# A minibinder interface on a DUF5678 domain-containing protein

A lone tryptophan, set on a strand between a helix and arginine-bearing loops, marked the binding site on the target, a DUF5678 domain-containing protein from Paenibacillaceae. All structures and binding effects described here came from computer models, and none was measured.

Target sequence: MSDLRWNEVQERFPNEWVVFEATKAYSKEGQRYIEEMTVIDVFEDSSKALKRYSELHQQAPHREYCFFHTSRPEVVARERYMGIRGPR

Starting binder sequence: QNITPNEFIDLMDETAHNWVETTDPEIKKQTLLEGAKVVRIKLRQVGKTPPSRKLATAYRRFLAGPGDTDIQYKFLSAVAELQFELILAQ

Modelled complex:
Amino acid sequence: MSDLRWNEVQERFPNEWVVFEATKAYSKEGQRYIEEMTVIDVFEDSSKALKRYSELHQQAPHREYCFFHTSRPEVVARERYMGIRGPR
Amino acid sequence: QNITPNEFIDLMDETAHNWVETTDPEIKKQTLLEGAKVVRIKLRQVGKTPPSRKLATAYRRFLAGPGDTDIQYKFLSAVAELQFELILAQ
């Protein structure tokens, strides 16, 4: 329900794969910086997170769904990461 | 036989996108078999970090059972873990 910042997600779900929707983000120099997100699901297993992400993406390809492991200090991705079209 | 971190990220993002967009099991399998060629090249370049070791294992298992859906998920998720490591290192 409420939007969280990455550090808040890390505190709630340490050492987990988190599937989320980016709710506040910006692009700079080809990188996508995600400032706020709504958590959708949490998994220990990265393959389950990918499965959940792919289901969400197929239902609503225009929404900015992502998944990241909370061991990462930042949520920064290339603008075309994880099945969003890459440049080549 | 070198690919840059950005080339690996972009090529494997395209692979994952194509894999997600189809429901045909044969097309899914062939998509990942093509991506596996890129993974093989990248695995020769990288050091033995936890993500690269996990991907090496998932890659070998994928080649042994490329049509298995759970193996496909584990292969692509291990790719994503290495992509995240590469993105963070930049």

The 90-residue binder met the target with its first and fourth helices. Helix 4 ran from the target's Leu50 and Lys51, past Ser46 and Trp17, to the loop bearing Arg72. Helix 1 reached from the target's Tyr81 to His57. Each variant was made from the current lead, initially the starting design, and compared with it.

## The helix 1 edge and the far end of helix 4

The first variant changed glutamate 21 to methionine, leucine 86 to tyrosine and glutamine 90 to phenylalanine, and was predicted to bind worse. Glu21 had hydrogen-bonded to the target's His57, while the other positions had no stable contact. Losing that bond may have mattered, but the variant could not be placed reliably, and no single edit could be blamed.

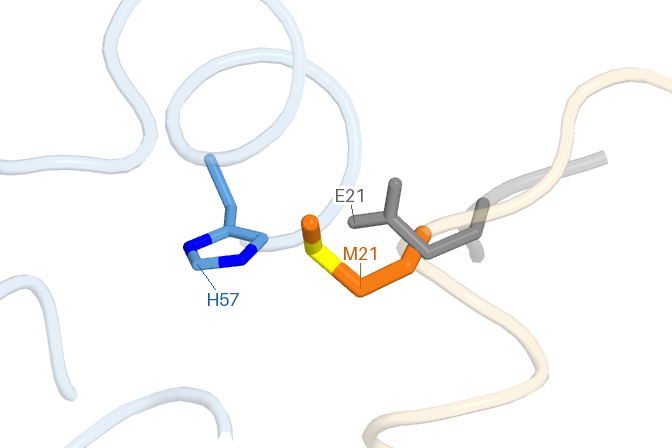
Glutamate 21 to methionine near target His57, with the old side chain gray, the new one orange and target residues blue. Throughout, dashed lines are the polar contacts of just the one model drawn; a bond that most other predictions lack is treated as absent in the text.

Changing glutamate 81 to serine also brought a predicted loss. In helix 4, Glu81 had rested against the target's Trp17 and hydrogen-bonded to its Ser46. Serine may have been too short to do the same, though the new binding geometry was uncertain.

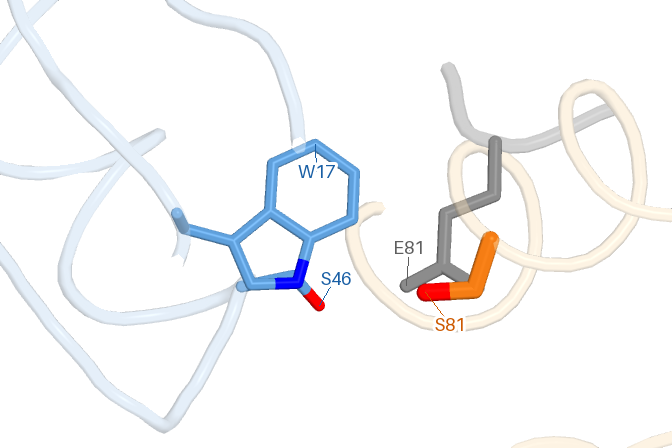
Glutamate 81 to serine beside target Trp17 and Ser46.

At the binder's C-terminus, glutamine 90 to tyrosine was predicted to impair binding. Gln90 had made no lasting contact and the variant had no dependable pose, so the contacts left the loss unexplained.

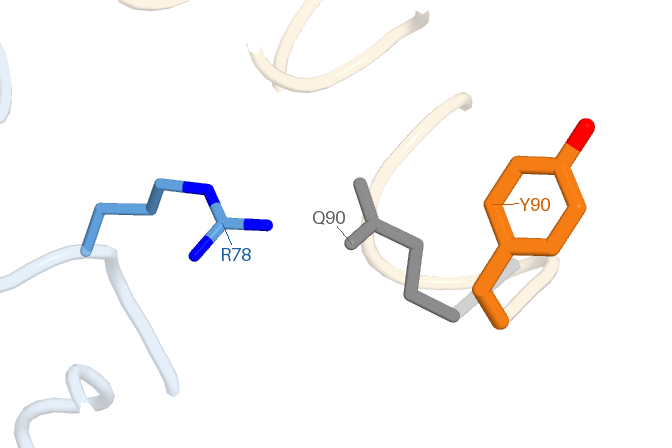
Glutamine 90 to tyrosine with target Arg78, the variant overlaid on the earlier design's pose.

Phenylalanine 84 to asparagine, in helix 4, gave a large predicted gain. The ring had lain against the target's Trp17, Phe68 and Arg72. Asparagine stayed against Arg72 and hydrogen-bonded to both it and target Ser71, suggesting that this polar loop suited a small hydrogen-bonding partner better than an aromatic ring. Elsewhere, binder Glu14 and His17 gained contact with target Tyr81, while contacts with target Gln58 and Pro73 lapsed. This variant became the current lead.

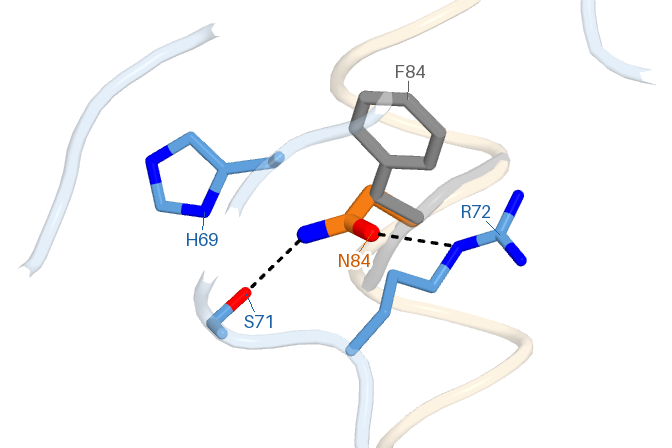
Phenylalanine 84 to asparagine near target His69, Ser71 and Arg72, the old binder overlaid on the new pose.

## Around the target's Asp45 and Ser46

With lysine 54 changed to tyrosine in helix 3, the modelled interaction became much weaker. Lys54 had only grazed the target's Asp45 and Ser46, and tyrosine found no steady partner. Binder Ser77 and Asn84 also lost contacts. Because charges attract without close packing, the lysine may have contributed more near Asp45 than its light touch implied.

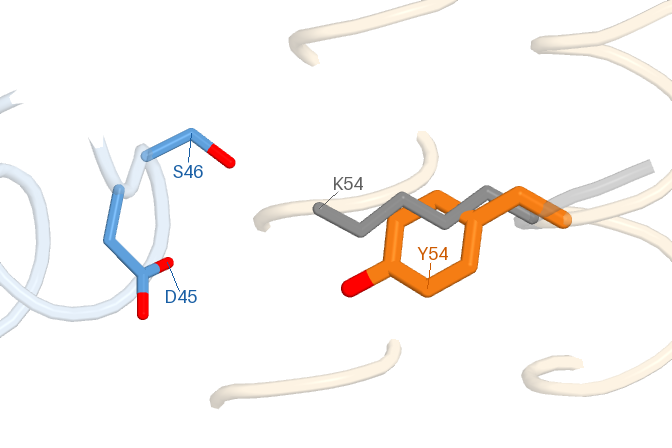
Lysine 54 to tyrosine near target Asp45 and Ser46.

Serine 77 to glycine was predicted to improve binding. This helix 4 serine had touched the target's Ser46, Ser47 and Leu50 and hydrogen-bonded to the Ser47 backbone. Glycine instead bonded to Ser46 through its own backbone, and binder Trp19 reached Leu50. Removing the side chain plausibly let the helices sit closer, although binder Glu81 now lay near the like-charged target Asp45. The edit was carried forward.

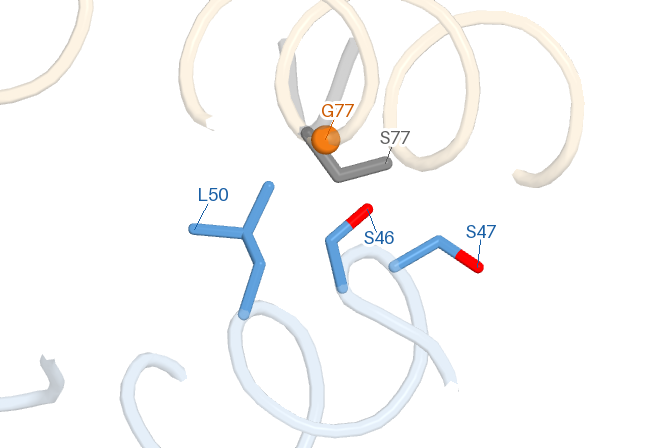
Serine 77 to glycine against target Ser46, Ser47 and Leu50.

## Along helix 1

Aspartate 10 to glutamate left predicted binding essentially unchanged. Both acids formed a salt bridge with the target's Arg78, whose flexible side chain apparently accommodated either length. Asp10 stayed.

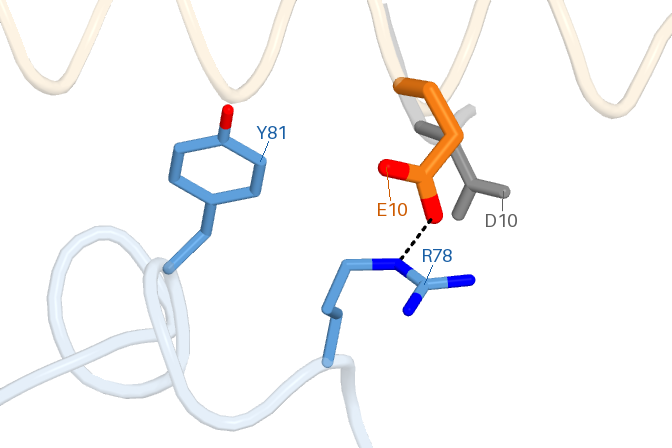
Aspartate 10 to glutamate near target Arg78 and Tyr81.

Changing valine 20 to histidine made little difference to the modelled interaction. Histidine kept valine's contacts with the target's Tyr53 and His57 and added a hydrogen bond to its Ser54, but binder Trp19 lost touch with target Leu50. These effects may have cancelled, and Val20 was retained.

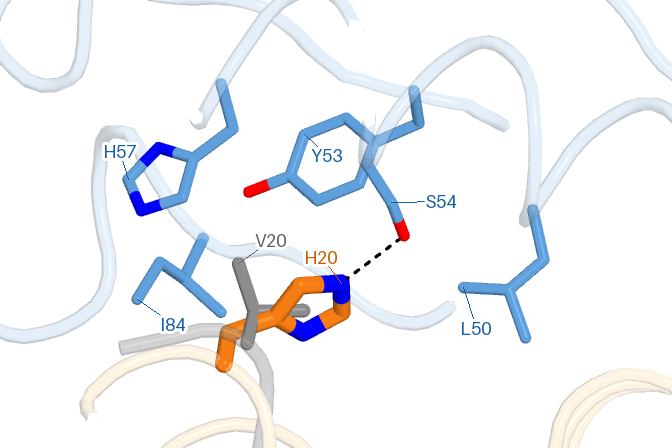
Valine 20 to histidine among target Leu50, Tyr53, Ser54, His57 and Ile84.

## Facing the target's Leu50, Lys51 and Trp17

Tyrosine 73 to lysine, early in helix 4, produced a large predicted loss. Tyrosine had covered the target's Leu50 and Lys51 and hydrogen-bonded to its Ser54. Lysine kept only the Lys51 contact, and binder Trp19 again left Leu50. Either the lost packing or repulsion between the lysines could have been responsible, and this variant alone did not separate them.

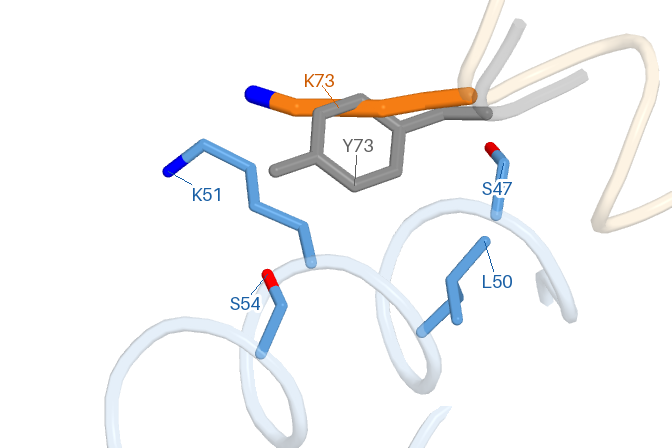
Tyrosine 73 to lysine beside target Ser47, Leu50, Lys51 and Ser54.

A variant combining alanine 16 to arginine, alanine 80 to valine and glutamate 81 to aspartate was predicted to bind better. Arg16 reached from helix 1 to the target's Leu50, where alanine had made no stable contact. Val80 extended alanine's contact with target Trp17 to Phe67 and Pro87, appearing to fill a hydrophobic patch. The shorter Asp81 gave up Trp17 but kept the hydrogen bond to target Ser46 and no longer crowded target Asp45, which now formed a salt bridge with binder Lys54. No edit could take sole credit, and all three entered the current lead.

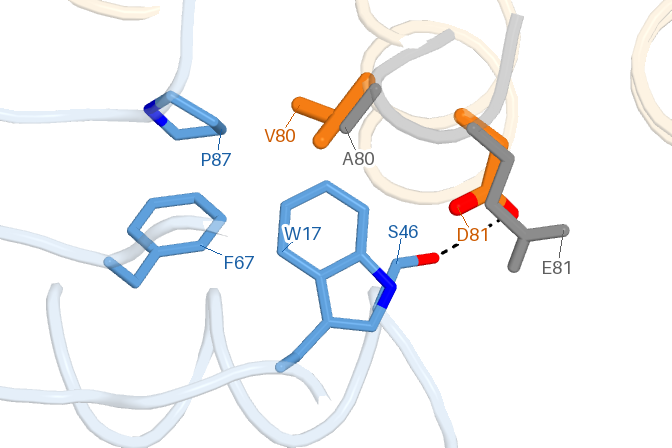
Glutamate 81 to aspartate and alanine 80 to valine with target Trp17, Ser46, Phe67 and Pro87.

## The target's C-terminal loop

Together, glutamate 14 to aspartate, lysine 74 to arginine and isoleucine 87 to methionine had no clear effect on predicted binding. Asp14 lost glutamate's contact with the target's Tyr81 and merely brushed its Arg78, and binder His17 also left Tyr81. On helix 4, position 74 still skimmed target Ser47, and position 87 still lay against target Arg72 and Arg88. These conservative edits were not kept.

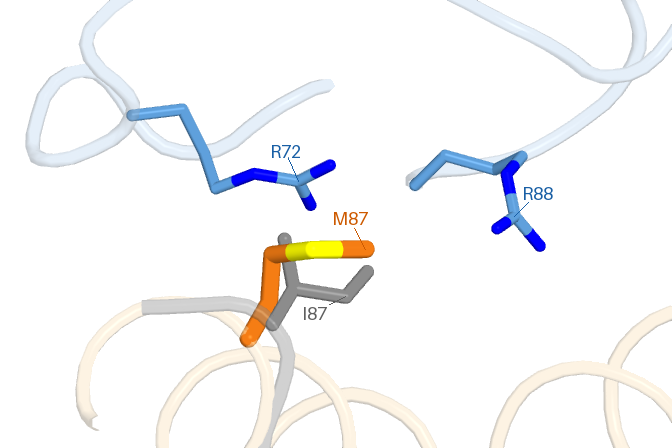
Isoleucine 87 to methionine beside target Arg72 and Arg88.

Arginine 16 to methionine was predicted to be neutral. The side chain traded the target's Leu50 for its Ile84, one hydrophobic partner for another, so a positive charge seemed unnecessary here. Arg16 remained.

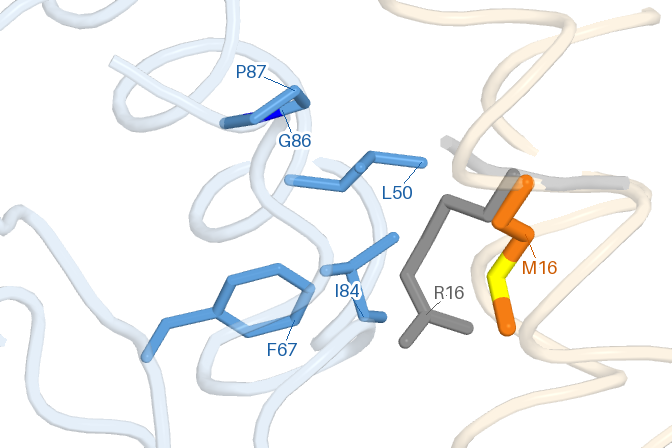
Arginine 16 to methionine among target Leu50, Phe67, Ile84 and Pro87.

The next variant changed aspartate 10 to tyrosine, tyrosine 73 to asparagine and isoleucine 87 to tryptophan, and the modelled interaction held steady. Tyr10 still touched the target's Arg78 but lost the salt bridges to it and Arg88. Asn73 left target Leu50 while staying with Ser47 and Lys51, and Trp87 kept target Arg72 while exchanging Arg88 for Pro73. Unless the edits compensated for one another, neither those salt bridges nor the ring at binder position 73 was essential. The current lead stood.

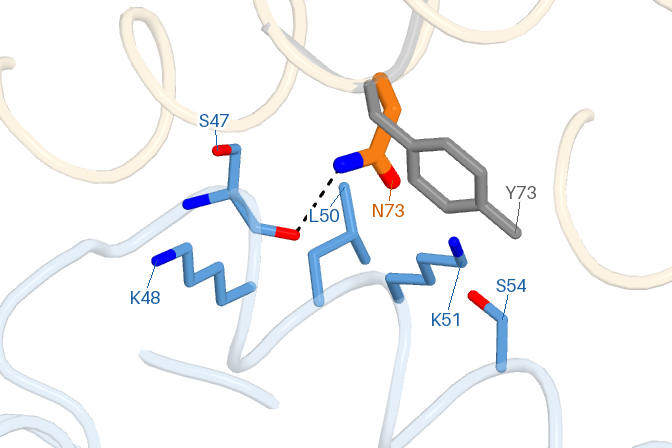
Tyrosine 73 to asparagine near target Ser47, Lys48, Leu50, Lys51 and Ser54.

## The helix 1 rim

Threonine 23 to asparagine, in the loop after helix 1, brought neither a predicted gain nor a loss. A glancing contact with the target's Gln58 became a hydrogen bond. Bonds at an interface's edge compete with water, which may explain the lack of benefit, and the edit was not retained.

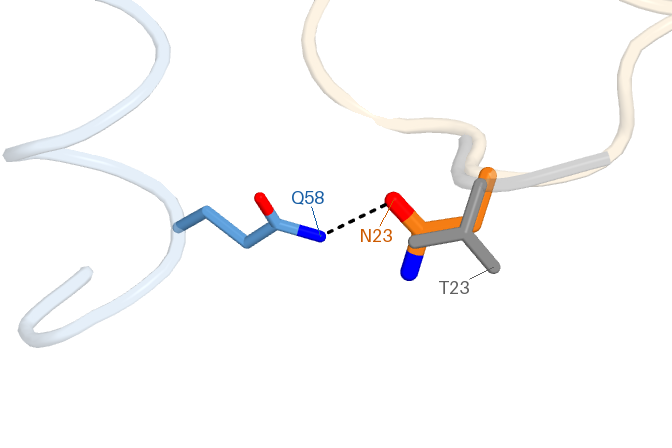
Threonine 23 to asparagine beside target Gln58.

With valine 20 changed to glutamate, tyrosine 73 to glycine and isoleucine 87 to tryptophan, predicted binding stayed about level. Glu20 remained against the target's Tyr53 and His57, bonding to its Ser54 in place of a backbone bond to Gln58. Gly73 scarcely reached target Ser47 and Leu50, Trp87 again met target Arg72 and Pro73, and binder Arg16 slipped off Leu50. The tyrosine once more looked dispensable, at least in combination, but the current lead was unchanged.

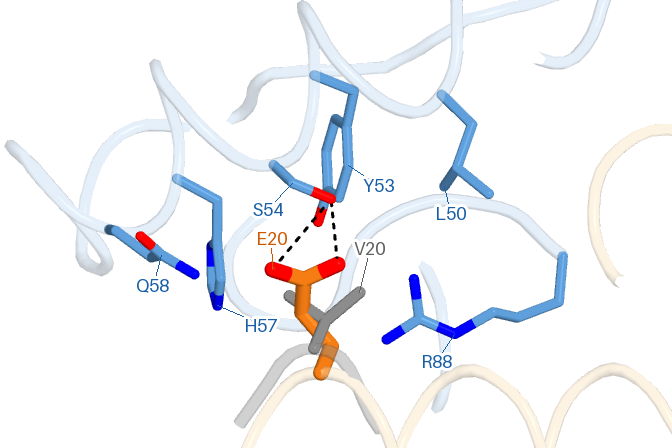
Valine 20 to glutamate near target Tyr53, Ser54, His57 and Gln58.

Histidine 17 to isoleucine was predicted to bind about as well as the current lead. Histidine had touched the target's Tyr81 and Ile84, whereas isoleucine touched only Tyr81, implying that the Ile84 contact added little. The binder kept His17.

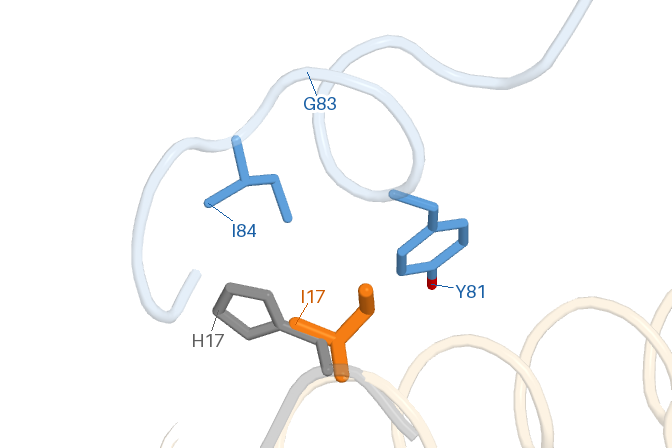
Histidine 17 to isoleucine near target Tyr81, Gly83 and Ile84.

## Helix 4 against the target's helix

Combining histidine 17 to isoleucine, tyrosine 73 to lysine and lysine 74 to serine weakened the modelled interaction sharply. Ile17 again touched only the target's Tyr81, and Ser74 grazed its Ser47 as lysine had. Lys73 lost tyrosine's contacts with target Ser47 and Leu50 and remained against Lys51. It was the likeliest cause, having produced a large predicted loss alone, although the Ser74 edit was never isolated.

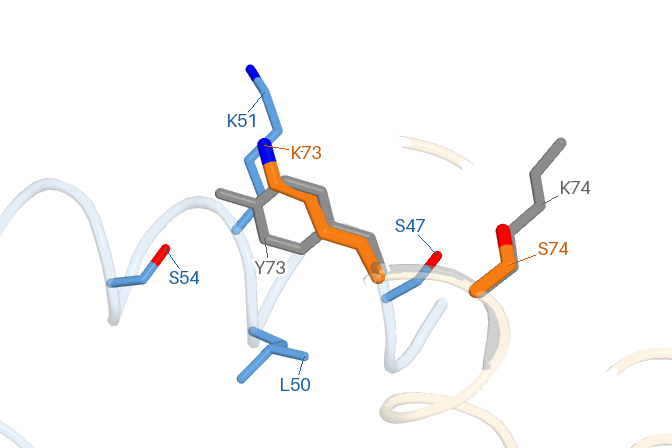
Tyrosine 73 to lysine and lysine 74 to serine with target Ser47, Leu50, Lys51 and Ser54.

Tyrosine 73 to glutamate left predicted binding much as it was. Like lysine, glutamate kept only the contact with the target's Lys51, yet the outcomes differed widely. That comparison pointed to charge repulsion, more than lost packing, as the trouble with lysine. Tyr73 stayed in the current lead.

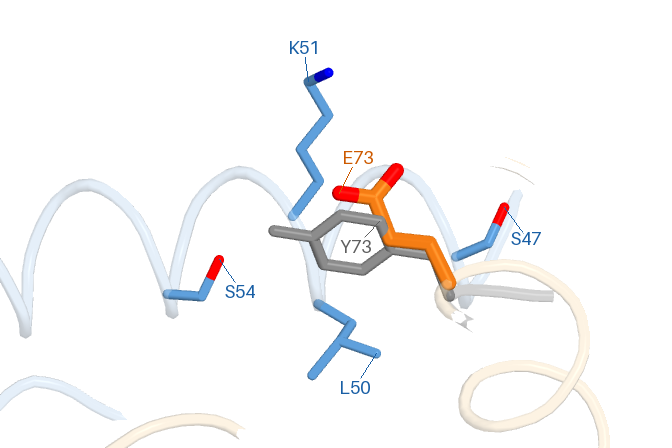
Tyrosine 73 to glutamate beside target Ser47, Leu50, Lys51 and Ser54.

Aspartate 81 to proline was predicted to impair binding greatly. Proline touched the target's Trp17 and Ser46, and binder Tyr73 picked up target Ser54, but aspartate's hydrogen bond to Ser46 disappeared. Lacking a backbone amide hydrogen, proline may also have distorted helix 4 in the middle of the interface.

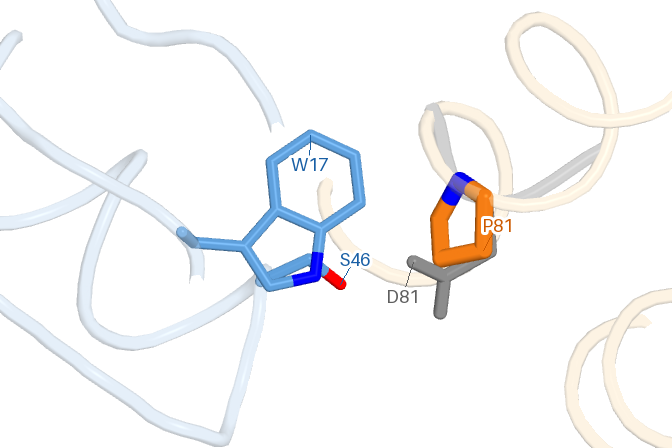
Aspartate 81 to proline against target Trp17 and Ser46.

## The interface as a whole

The best design carried alanine 16 to arginine, serine 77 to glycine, alanine 80 to valine, glutamate 81 to aspartate and phenylalanine 84 to asparagine. It was predicted to bind far better than the starting design.

Final binder sequence: QNITPNEFIDLMDETRHNWVETTDPEIKKQTLLEGAKVVRIKLRQVGKTPPSRKLATAYRRFLAGPGDTDIQYKFLGAVVDLQNELILAQ

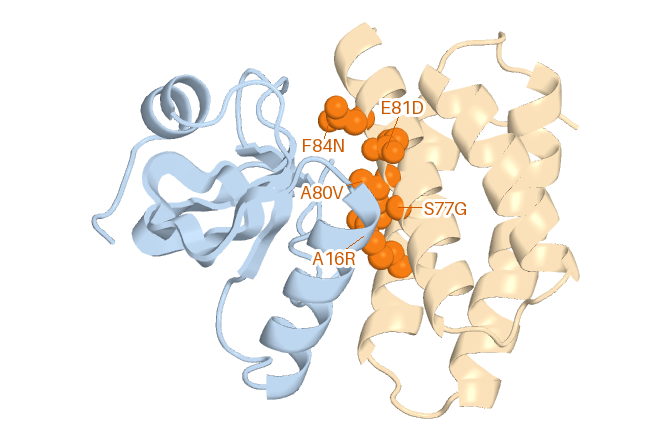
The final complex, with the target pale blue, the binder pale orange and side chains that differ from the start as orange spheres.

The predictions placed most of the weight on the binder's helix 4. They favored a compact polar side chain at position 84, with asparagine facing the target's Ser71 and Arg72, and glycine at 77 beside the target's Ser46. Valine at 80, against target Trp17, Phe67 and Pro87, and a short acid at 81, bonded to target Ser46, were favored as a set with Arg16, for which methionine served about as well. On helix 3, they favored keeping the positive Lys54 near the target's Asp45.

Binder positions 10, 17, 20 and 23 tolerated the substitutions tried, and extra hydrogen bonds along that rim brought no predicted gain. Position 73 accepted tyrosine or glutamate and, alongside other edits, asparagine or glycine. The predictions argued against a positive charge there opposite the target's Lys51, against serine or proline at binder position 81, and against aromatic rings at binder positions 54, 84 and, for unclear reasons, 90.